# A minibinder against a bacterial pyrophosphokinase

A serine just ahead of a helix marks this site, offering a hydroxyl group next to a largely hydrophobic patch. It belongs to the target, 2-amino-4-hydroxy-6-hydroxymethyldihydropteridine pyrophosphokinase from Kaistella daneshvariae. All structures and binding effects described here were computed rather than measured.

Target sequence: MSQHEATLLLGSNLGDKENNINSAIRLLEEQIGTIIARTEIIATEPVEFDSKNFFCNIAIVIKTQYSPVSLLKRLKALEKSMGRSTDTSVSKIYEDRIIDIDVIFFDKISFYSTELIIPHEKHLHQREFSRQLLDELMNIKKQ

Starting binder, 94 residues: SLYLEIEADAFVLFVDAERAGDKLAADVLPAKIEPVEDLKAELSRADGSEARKMEIPSYILEPGDYKVTIDYIKDGKKKTVEIPFTLSLKDADQ

A model of the two together, with the target as the first chain:
Amino acid sequence: MSQHEATLLLGSNLGDKENNINSAIRLLEEQIGTIIARTEIIATEPVEFDSKNFFCNIAIVIKTQYSPVSLLKRLKALEKSMGRSTDTSVSKIYEDRIIDIDVIFFDKISFYSTELIIPHEKHLHQREFSRQLLDELMNIKKQ
Amino acid sequence: SLYLEIEADAFVLFVDAERAGDKLAADVLPAKIEPVEDLKAELSRADGSEARKMEIPSYILEPGDYKVTIDYIKDGKKKTVEIPFTLSLKDADQ
């Protein structure tokens, strides 16, 4: 059975941000794959004009048996379940996110589509916090 | 459900399919495992009919024999690869 390595970036800027991240990690391990490396959670300033709330971010590496498209669909379903699992009218109106999960790398492949771009160009080249977290992951994986 | 990984030339084709009535809901994704330029991918029946550009990975397809045709440039040379695959309701039900 194929096993794949995916690098994910998680973010939250709504509610109990660290708890949201920790809950997403638990659901990932239950439903999608095994976490084999993770950074610390960091607080970051918003980089795009869609929120004044700070973000909490983490980068993780998982092992999963799912294809890139199946993984994306499962991650989107996880995001949706967490938005529905809160007791609030989670405001997608303000583009704040209880949880946001991006696929940065999947094995050593690359592709572009309207729905999924790997490697993730903005996180790799345009977002300083993403590079910081990815560098931290590289140091952890070397240990 | 049906899951295929097919390596060919500089690519791997991921095929996920589930039954959708008498058709299949299929995700078909050609991915690069080596650097290439000017990639153009096309999904068609094995005989070349019903060809379409692959700008999205998700399709509703009838059972049958298909191929992905990838035109690309590697090391300054034009190349083409065809990657055949088969969709069947029996396999999707496994």
């Amino acid at each position: 059975m194929s096993q794949h390595e995916a690098t994910l970036l998680l973010g939250s800027n709504l509610g109990d941000k660290e708890n949201n991240i920790n809950s997403a990690i638990r659901l990932l391990e239950e439903q999608i794959g095994t976490i084999i490396a993770r950074t610390e959670i960091i607080a970051t300033e918003p980089v795009e004009f869609d929120s004044k709330n700070f973000f909490c971010n983490i980068a993780i590496v998982i092992k999963t048996q799912y294809s890139p498209v199946s993984l994306l669909k499962r991650l989107k379903a996880l995001e949706k379940s967490m938005g529905r699992s809160t007791d609030t009218s989670v405001s997608k109106i303000y583009e704040d996110r209880i949880i946001d999960i991006d696929v940065i790398f999947f094995d050593k492949i690359s592709f572009y589509s309207t729905e999924l771009i790997i490697p993730h160009e903005k996180h790799l080249h345009q977002r300083e916090f993403s590079r910081q977290l990815l560098d931290e992951l590289m140091n952890i994986k070397k240990q | 459900s049906l899951y295929l990984e097919i390596e060919a030339d500089a690519f791997v084709l991921f095929v996920d399919a589930e039954r959708a009535g008498d058709k299949l809901a299929a995700d078909v994704l050609p991915a690069k495992i080596e650097p290439v330029e000017d990639l153009k991918a096309e999904l068609s029946r094995a005989d070349g009919s019903e060809a379409r550009k692959m700008e999205i990975p998700s399709y509703i397809l009838e059972p049958g024999d298909y191929k992905v045709t990838i035109d690309y440039i590697k090391d300054g040379k034009k190349k083409t690869v065809e990657i055949p695959f088969t969709l069947s309701l029996k396999d999707a039900d496994q």

That serine, Ser67, met the binder's Tyr3, Phe14 and Asp16. On one side, the binder's first strand hydrogen-bonded to target Ser2 and His4. On the other, its third strand crossed the patch formed by target Pro68, Val69, Ile109 and Phe111. Each step below mutated the baseline, meaning the best design up to that point.

## The first strand and the Ile109 edge

Step 1 made two changes to the binder, Tyr3 to Leu and Ser58 to Asn, and the predicted outcome was a decline in binding. Tyr3 had hydrogen-bonded to target His4 and rested on Ser67, whereas leucine only grazed Gln65 and Ser67. Position 58, in the fifth strand, remained marginal near target Lys73. The lost tyrosine contacts were a plausible cause, but the mutations were not separated, and neither was kept.

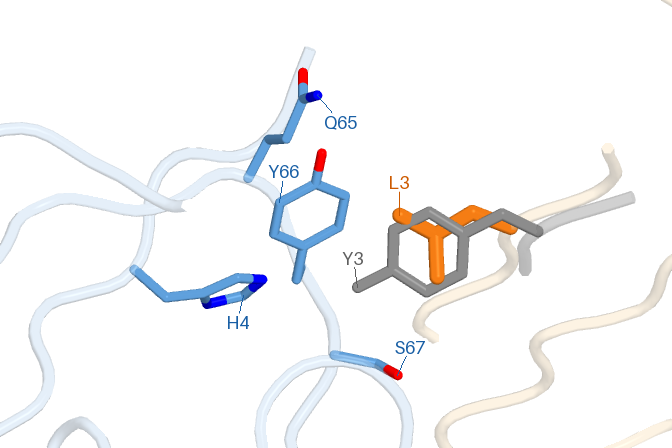
Tyr3 to Leu near target His4, Gln65 and Ser67, with the old side chain in gray, the new one in orange and target residues in blue. Throughout, dashed lines are the polar contacts of just the one model drawn; the description keeps to bonds found in a majority of the models.

In step 2, the Leu39 to Lys variant had a far lower predicted affinity than the baseline. This loop leucine had no stable contact with the target, yet the variant could not be placed reliably. The contacts offered no explanation, though a charge here may have disturbed the binder's own fold.

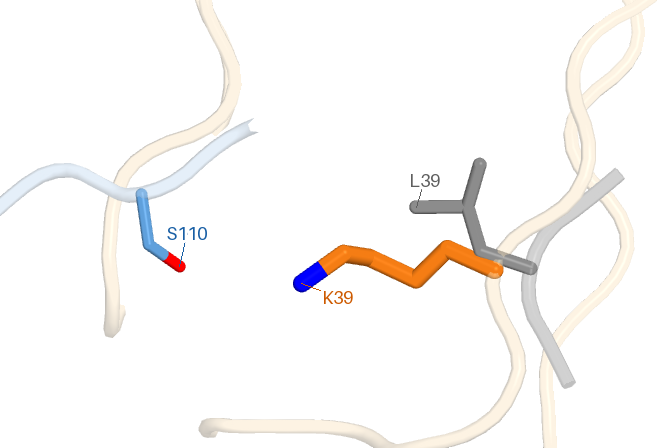
Leu39 to Lys, overlaid on the baseline pose, with target Ser110.

Taken together, Ala31 to Val and Ile33 to Thr in step 3 were expected to make binding much weaker. Ala31, in the third strand, had nestled against target Ile109 and Phe111, and Ile33 had leaned on Ile109 from the following loop. The variant's position on the target was uncertain. Valine may have crowded a snug site, or threonine may have been too polar for its neighbour.

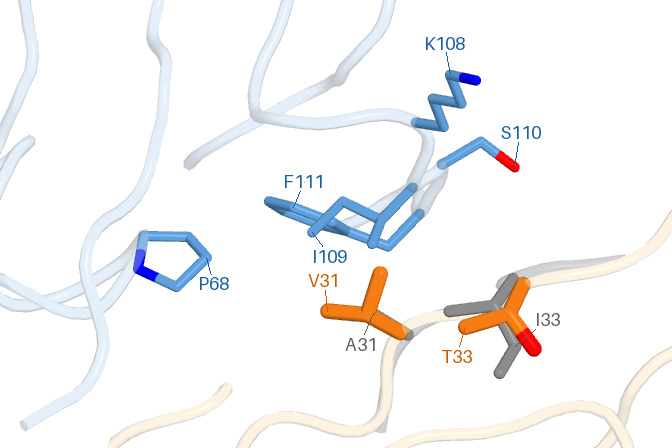
Ala31 to Val and Ile33 to Thr, overlaid on the baseline pose, near target Ile109, Ser110 and Phe111.

In step 4, the Glu34 to Gly mutation spared predicted affinity. Neither residue engaged the target consistently from this loop, so removing the side chain apparently cost little. The starting design remained the baseline.

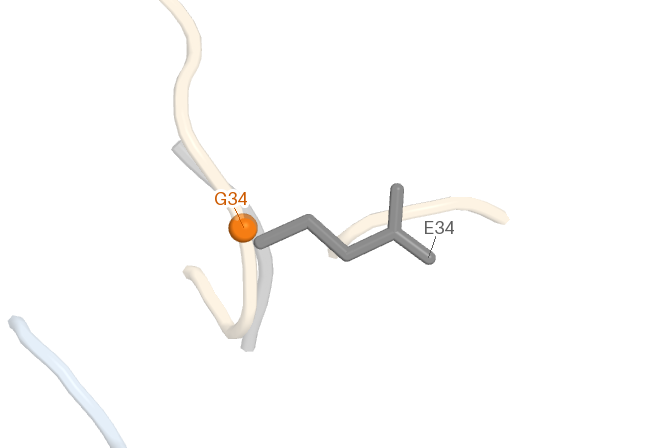
Glu34 to Gly, with no target residue close enough to be drawn.

## The polar borders

With Asp27 to Asn and Glu55 to Phe installed in step 5, the design was modelled as an inferior binder. Asp27, in the third strand, had formed a salt bridge with target Lys73. Asparagine reduced this to a neutral hydrogen bond while still lying against Val69. In a binder loop, Phe55 used its backbone to hydrogen-bond to target Thr114, which Glu55 had only brushed, and binder Phe14 gained packing on target Phe106. These gains did not rescue the pair, and the loss could not be assigned to either mutation.

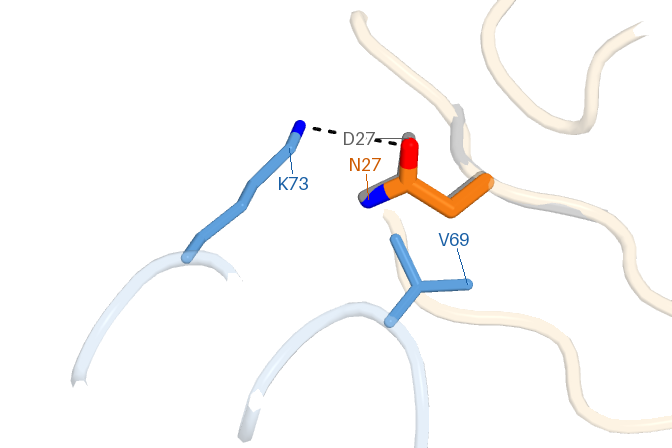
Asp27 to Asn beside target Val69 and Lys73.

Where Tyr3 to Gln was made, in step 6, computed affinity was preserved. Glutamine gave up the His4 bond and the Ser67 packing but hydrogen-bonded to the backbone of target Gln65. One polar attachment seemingly stood in for another. With no gain, tyrosine stayed.

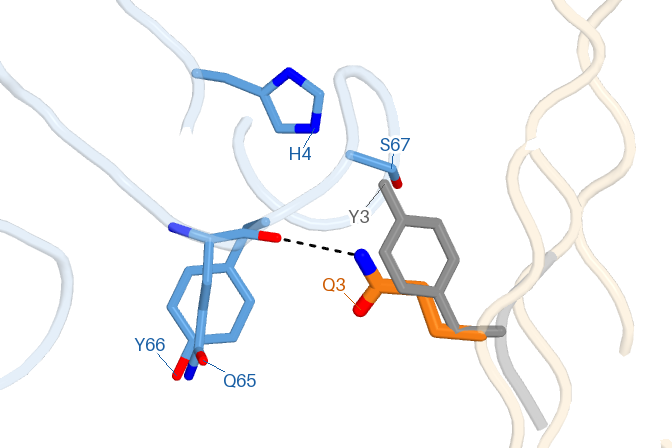
Tyr3 to Gln among target His4, Gln65, Tyr66 and Ser67.

Step 7 changed Val12 to Ile and Glu55 to Asp, and the predicted result was an improvement. Position 12, in the second strand, still only skimmed target Ile109, and position 55 still only skimmed Ser113 and Thr114. Binder Phe14 gained packing on target Phe106, but it had also done so in step 5, so the contacts did not clearly explain the benefit. Both mutations entered the baseline.

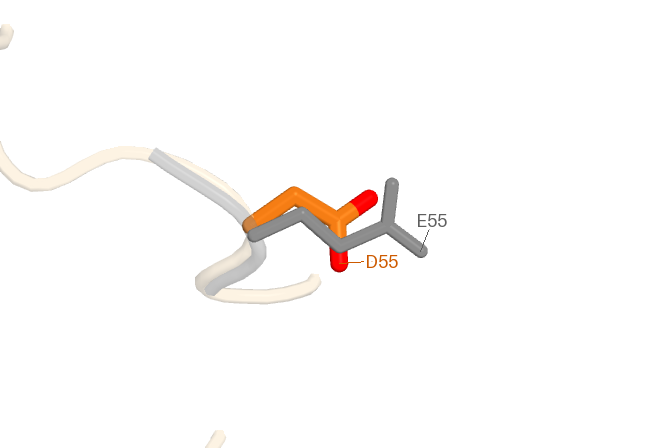
Glu55 to Asp, with no target residue close enough to be drawn.

## Around Phe111 and His4

In step 8, the Pro30 to Trp variant fell far below the baseline in predicted affinity. Despite its size, tryptophan made only the same glancing contact with target Phe111 as proline. The contacts left the loss unexplained, although proline may have helped to shape the third strand.

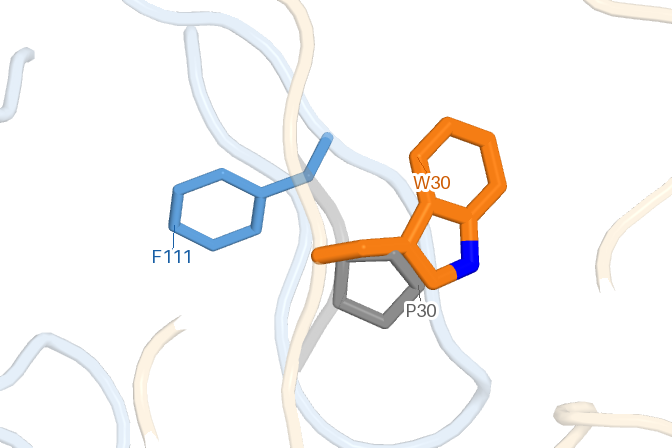
Pro30 to Trp near target Phe111.

Taken alone, Tyr3 to Phe in step 9 was expected to bind less tightly than the baseline. The ring still lay on target Ser67, but without the hydroxyl the hydrogen bond to His4 disappeared. Unlike glutamine, phenylalanine had no polar group to offer instead, which probably accounted for the difference.

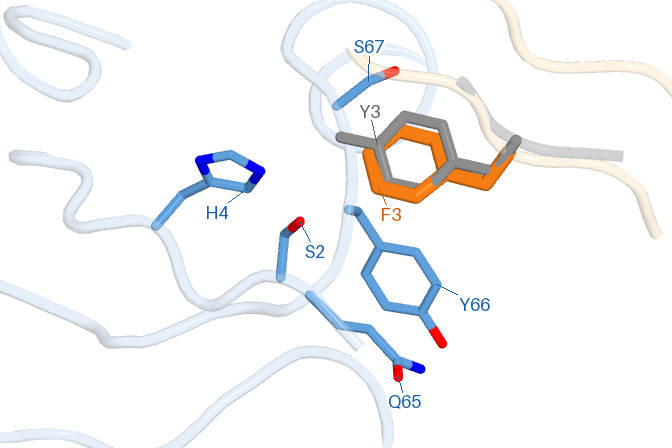
Tyr3 to Phe near target Ser2, His4 and Ser67.

In step 10, the Pro57 to Trp mutation boosted predicted affinity. From its loop, proline had reached only target Val69. The broad indole ring kept that contact and spread onto Phe111, Glu115 and Leu116. Covering more of this surface apparently outweighed the loss of packing between binder Phe14 and target Ile109. Trp57 was carried forward.

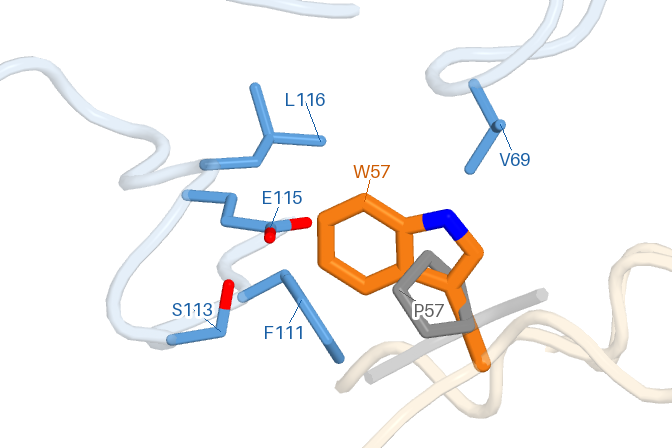
Pro57 to Trp with target Val69, Phe111, Ser113, Glu115 and Leu116.

With Glu5 to Tyr and Lys32 to Arg installed in step 11, the design was modelled as an equivalent binder. In the first strand, Tyr5 replaced glutamate's hydrogen bonds to target Ser2 and His4 with packing on His4. In the third, Arg32 kept the backbone-to-backbone hydrogen bond with target Ser110, a link that needs no particular side chain. Binder Phe14 regained its contact with Ile109. Neither mutation was adopted.

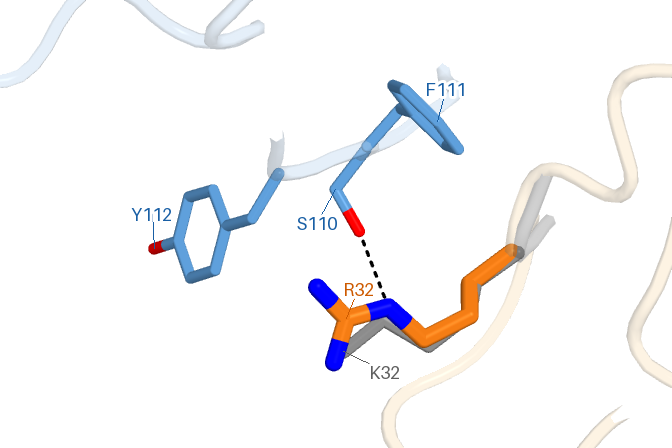
Lys32 to Arg beside target Ser110, Phe111 and Tyr112.

Where Tyr3 to Leu was made by itself, in step 12, computed affinity dropped sharply. As in step 1, leucine lost the bond to target His4 and scarcely reached Gln65 and Ser67. Phenylalanine had at least kept the Ser67 packing, which may explain its smaller penalty on an earlier baseline.

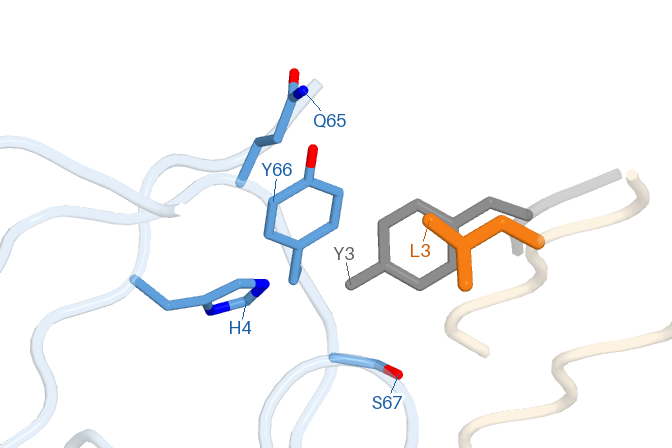
Tyr3 to Leu near target His4, Gln65, Tyr66 and Ser67.

## Along the Val69 helix and its approach

Step 13 changed Asp27 to Leu, and the predicted outcome was a large decline. Leucine still packed against target Val69, but the salt bridge to Lys73 was gone. A hydrocarbon side chain was probably a poor neighbour for the charged lysine, even at a similar size.

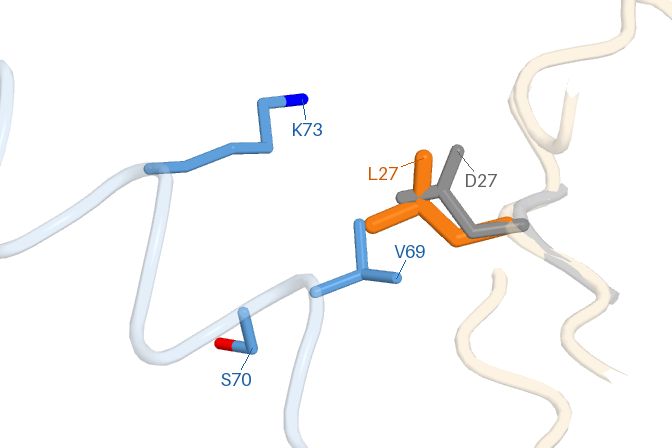
Asp27 to Leu beside target Val69, Ser70 and Lys73.

In step 14, the Glu5 to Tyr variant, now without Arg32, was similar to the baseline in predicted affinity. Tyrosine hydrogen-bonded to target Ser2 and packed against Ser2 and His4, while binder Phe14 again picked up Ile109. These contacts appeared to be an even trade for glutamate's bond to His4, and Glu5 stayed.

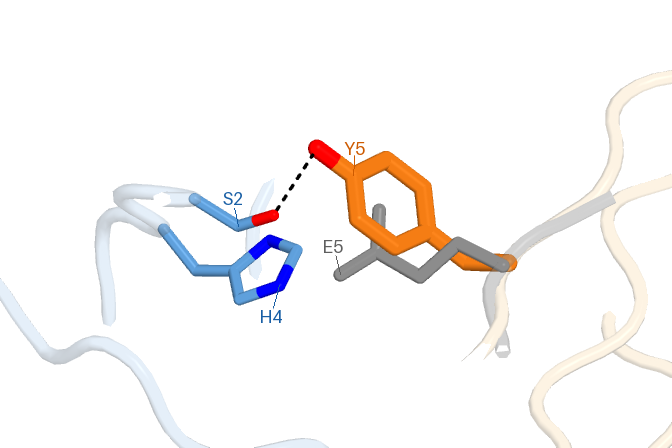
Glu5 to Tyr with target Ser2 and His4.

Taken alone, Leu29 to Tyr in step 15 was expected to bind more tightly than the baseline. Leucine had sat in the third strand against target Pro68, Val69 and Phe111. Tyrosine kept this packing and added hydrogen bonds to Ser67 and the backbone of Val69. A ring tipped with a hydroxyl seemed well matched to a hydrophobic patch with polar groups at its edge.

Nearby, binder Ala31 settled against Phe111 and Lys32 against Ser110, while Phe14 lost its packing on Phe106 and Asp27 its packing on Val69. Tyr29 joined the baseline.

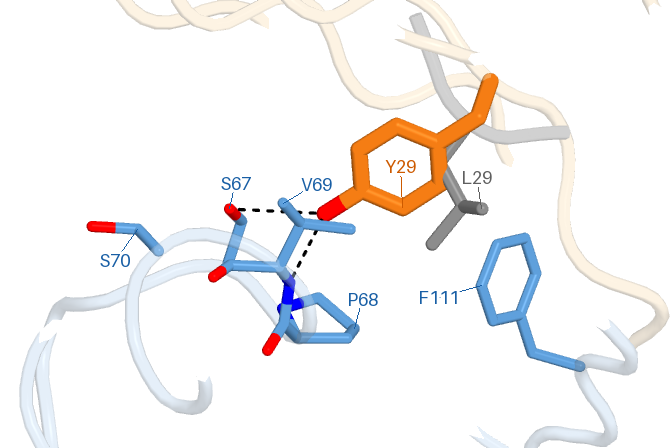
Leu29 to Tyr with target Ser67, Pro68, Val69 and Phe111.

In step 16, the Asp16 to Leu mutation severely compromised predicted affinity. Aspartate had hydrogen-bonded to target Ser67 from the second strand, whereas leucine merely brushed Ser70. The serine hydroxyl apparently still needed this partner, even with Tyr29 present.

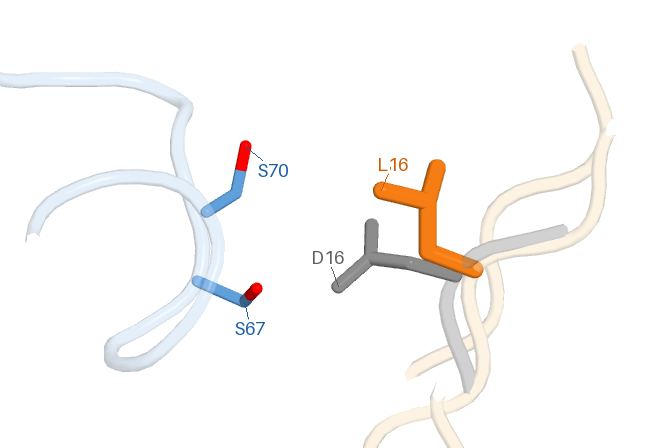
Asp16 to Leu near target Ser67 and Ser70.

With Tyr3 to Phe and Asp27 to Asn installed in step 17, the design was modelled as roughly equal to the baseline. Phe3 made no lasting target contact, and Asn27 exchanged the Lys73 salt bridge for packing on Val69. The contacts did not explain why these losses were tolerated, given steps 5 and 9. The baseline had since gained Trp57 and Tyr29, among other changes, and may have depended less on its borders. Neither mutation was kept.

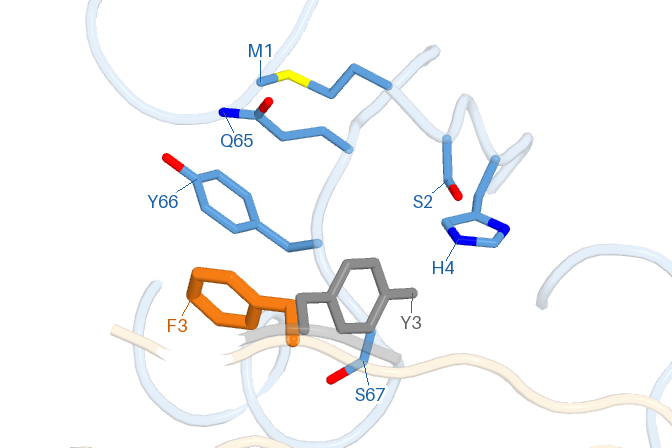
Tyr3 to Phe near target Ser2, His4, Gln65 and Ser67.

## The interface as a whole

The best design was the one from step 15, carrying Val12 to Ile, Leu29 to Tyr, Glu55 to Asp and Pro57 to Trp. It was predicted to bind far better than the start, with a confidently modelled interface.

Final sequence: SLYLEIEADAFILFVDAERAGDKLAADVYPAKIEPVEDLKAELSRADGSEARKMDIWSYILEPGDYKVTIDYIKDGKKKTVEIPFTLSLKDADQ

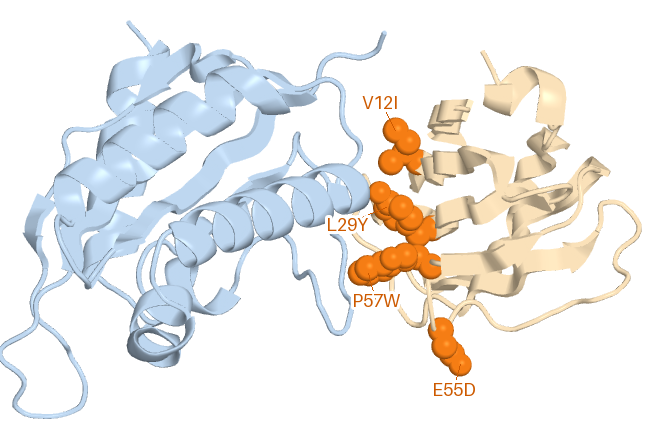
The final complex, with the target in pale blue, the binder in pale orange and the side chains that differ from the start as orange spheres.

The predictions favored aromatic side chains over the target's Pro68, Val69 and Phe111 patch: tyrosine at binder position 29, where it also hydrogen-bonded, and tryptophan at 57. Phe14 and Ala31 completed the packing, and the backbone at 32 paired with target Ser110. Ile12 and Asp55 were favored as a pair.

Around that core, the predictions favored polar partners: Asp16 for target Ser67, Asp27 for Lys73, and tyrosine or glutamine at position 3. Position 5 accepted glutamate or tyrosine. The Asp27 salt bridge and the Tyr3 hydrogen bond could be given up together in the improved design, but leucine at 3, 16 or 27 was strongly disfavored. The predictions also argued against tryptophan at 30, lysine at 39, and valine at 31 combined with threonine at 33.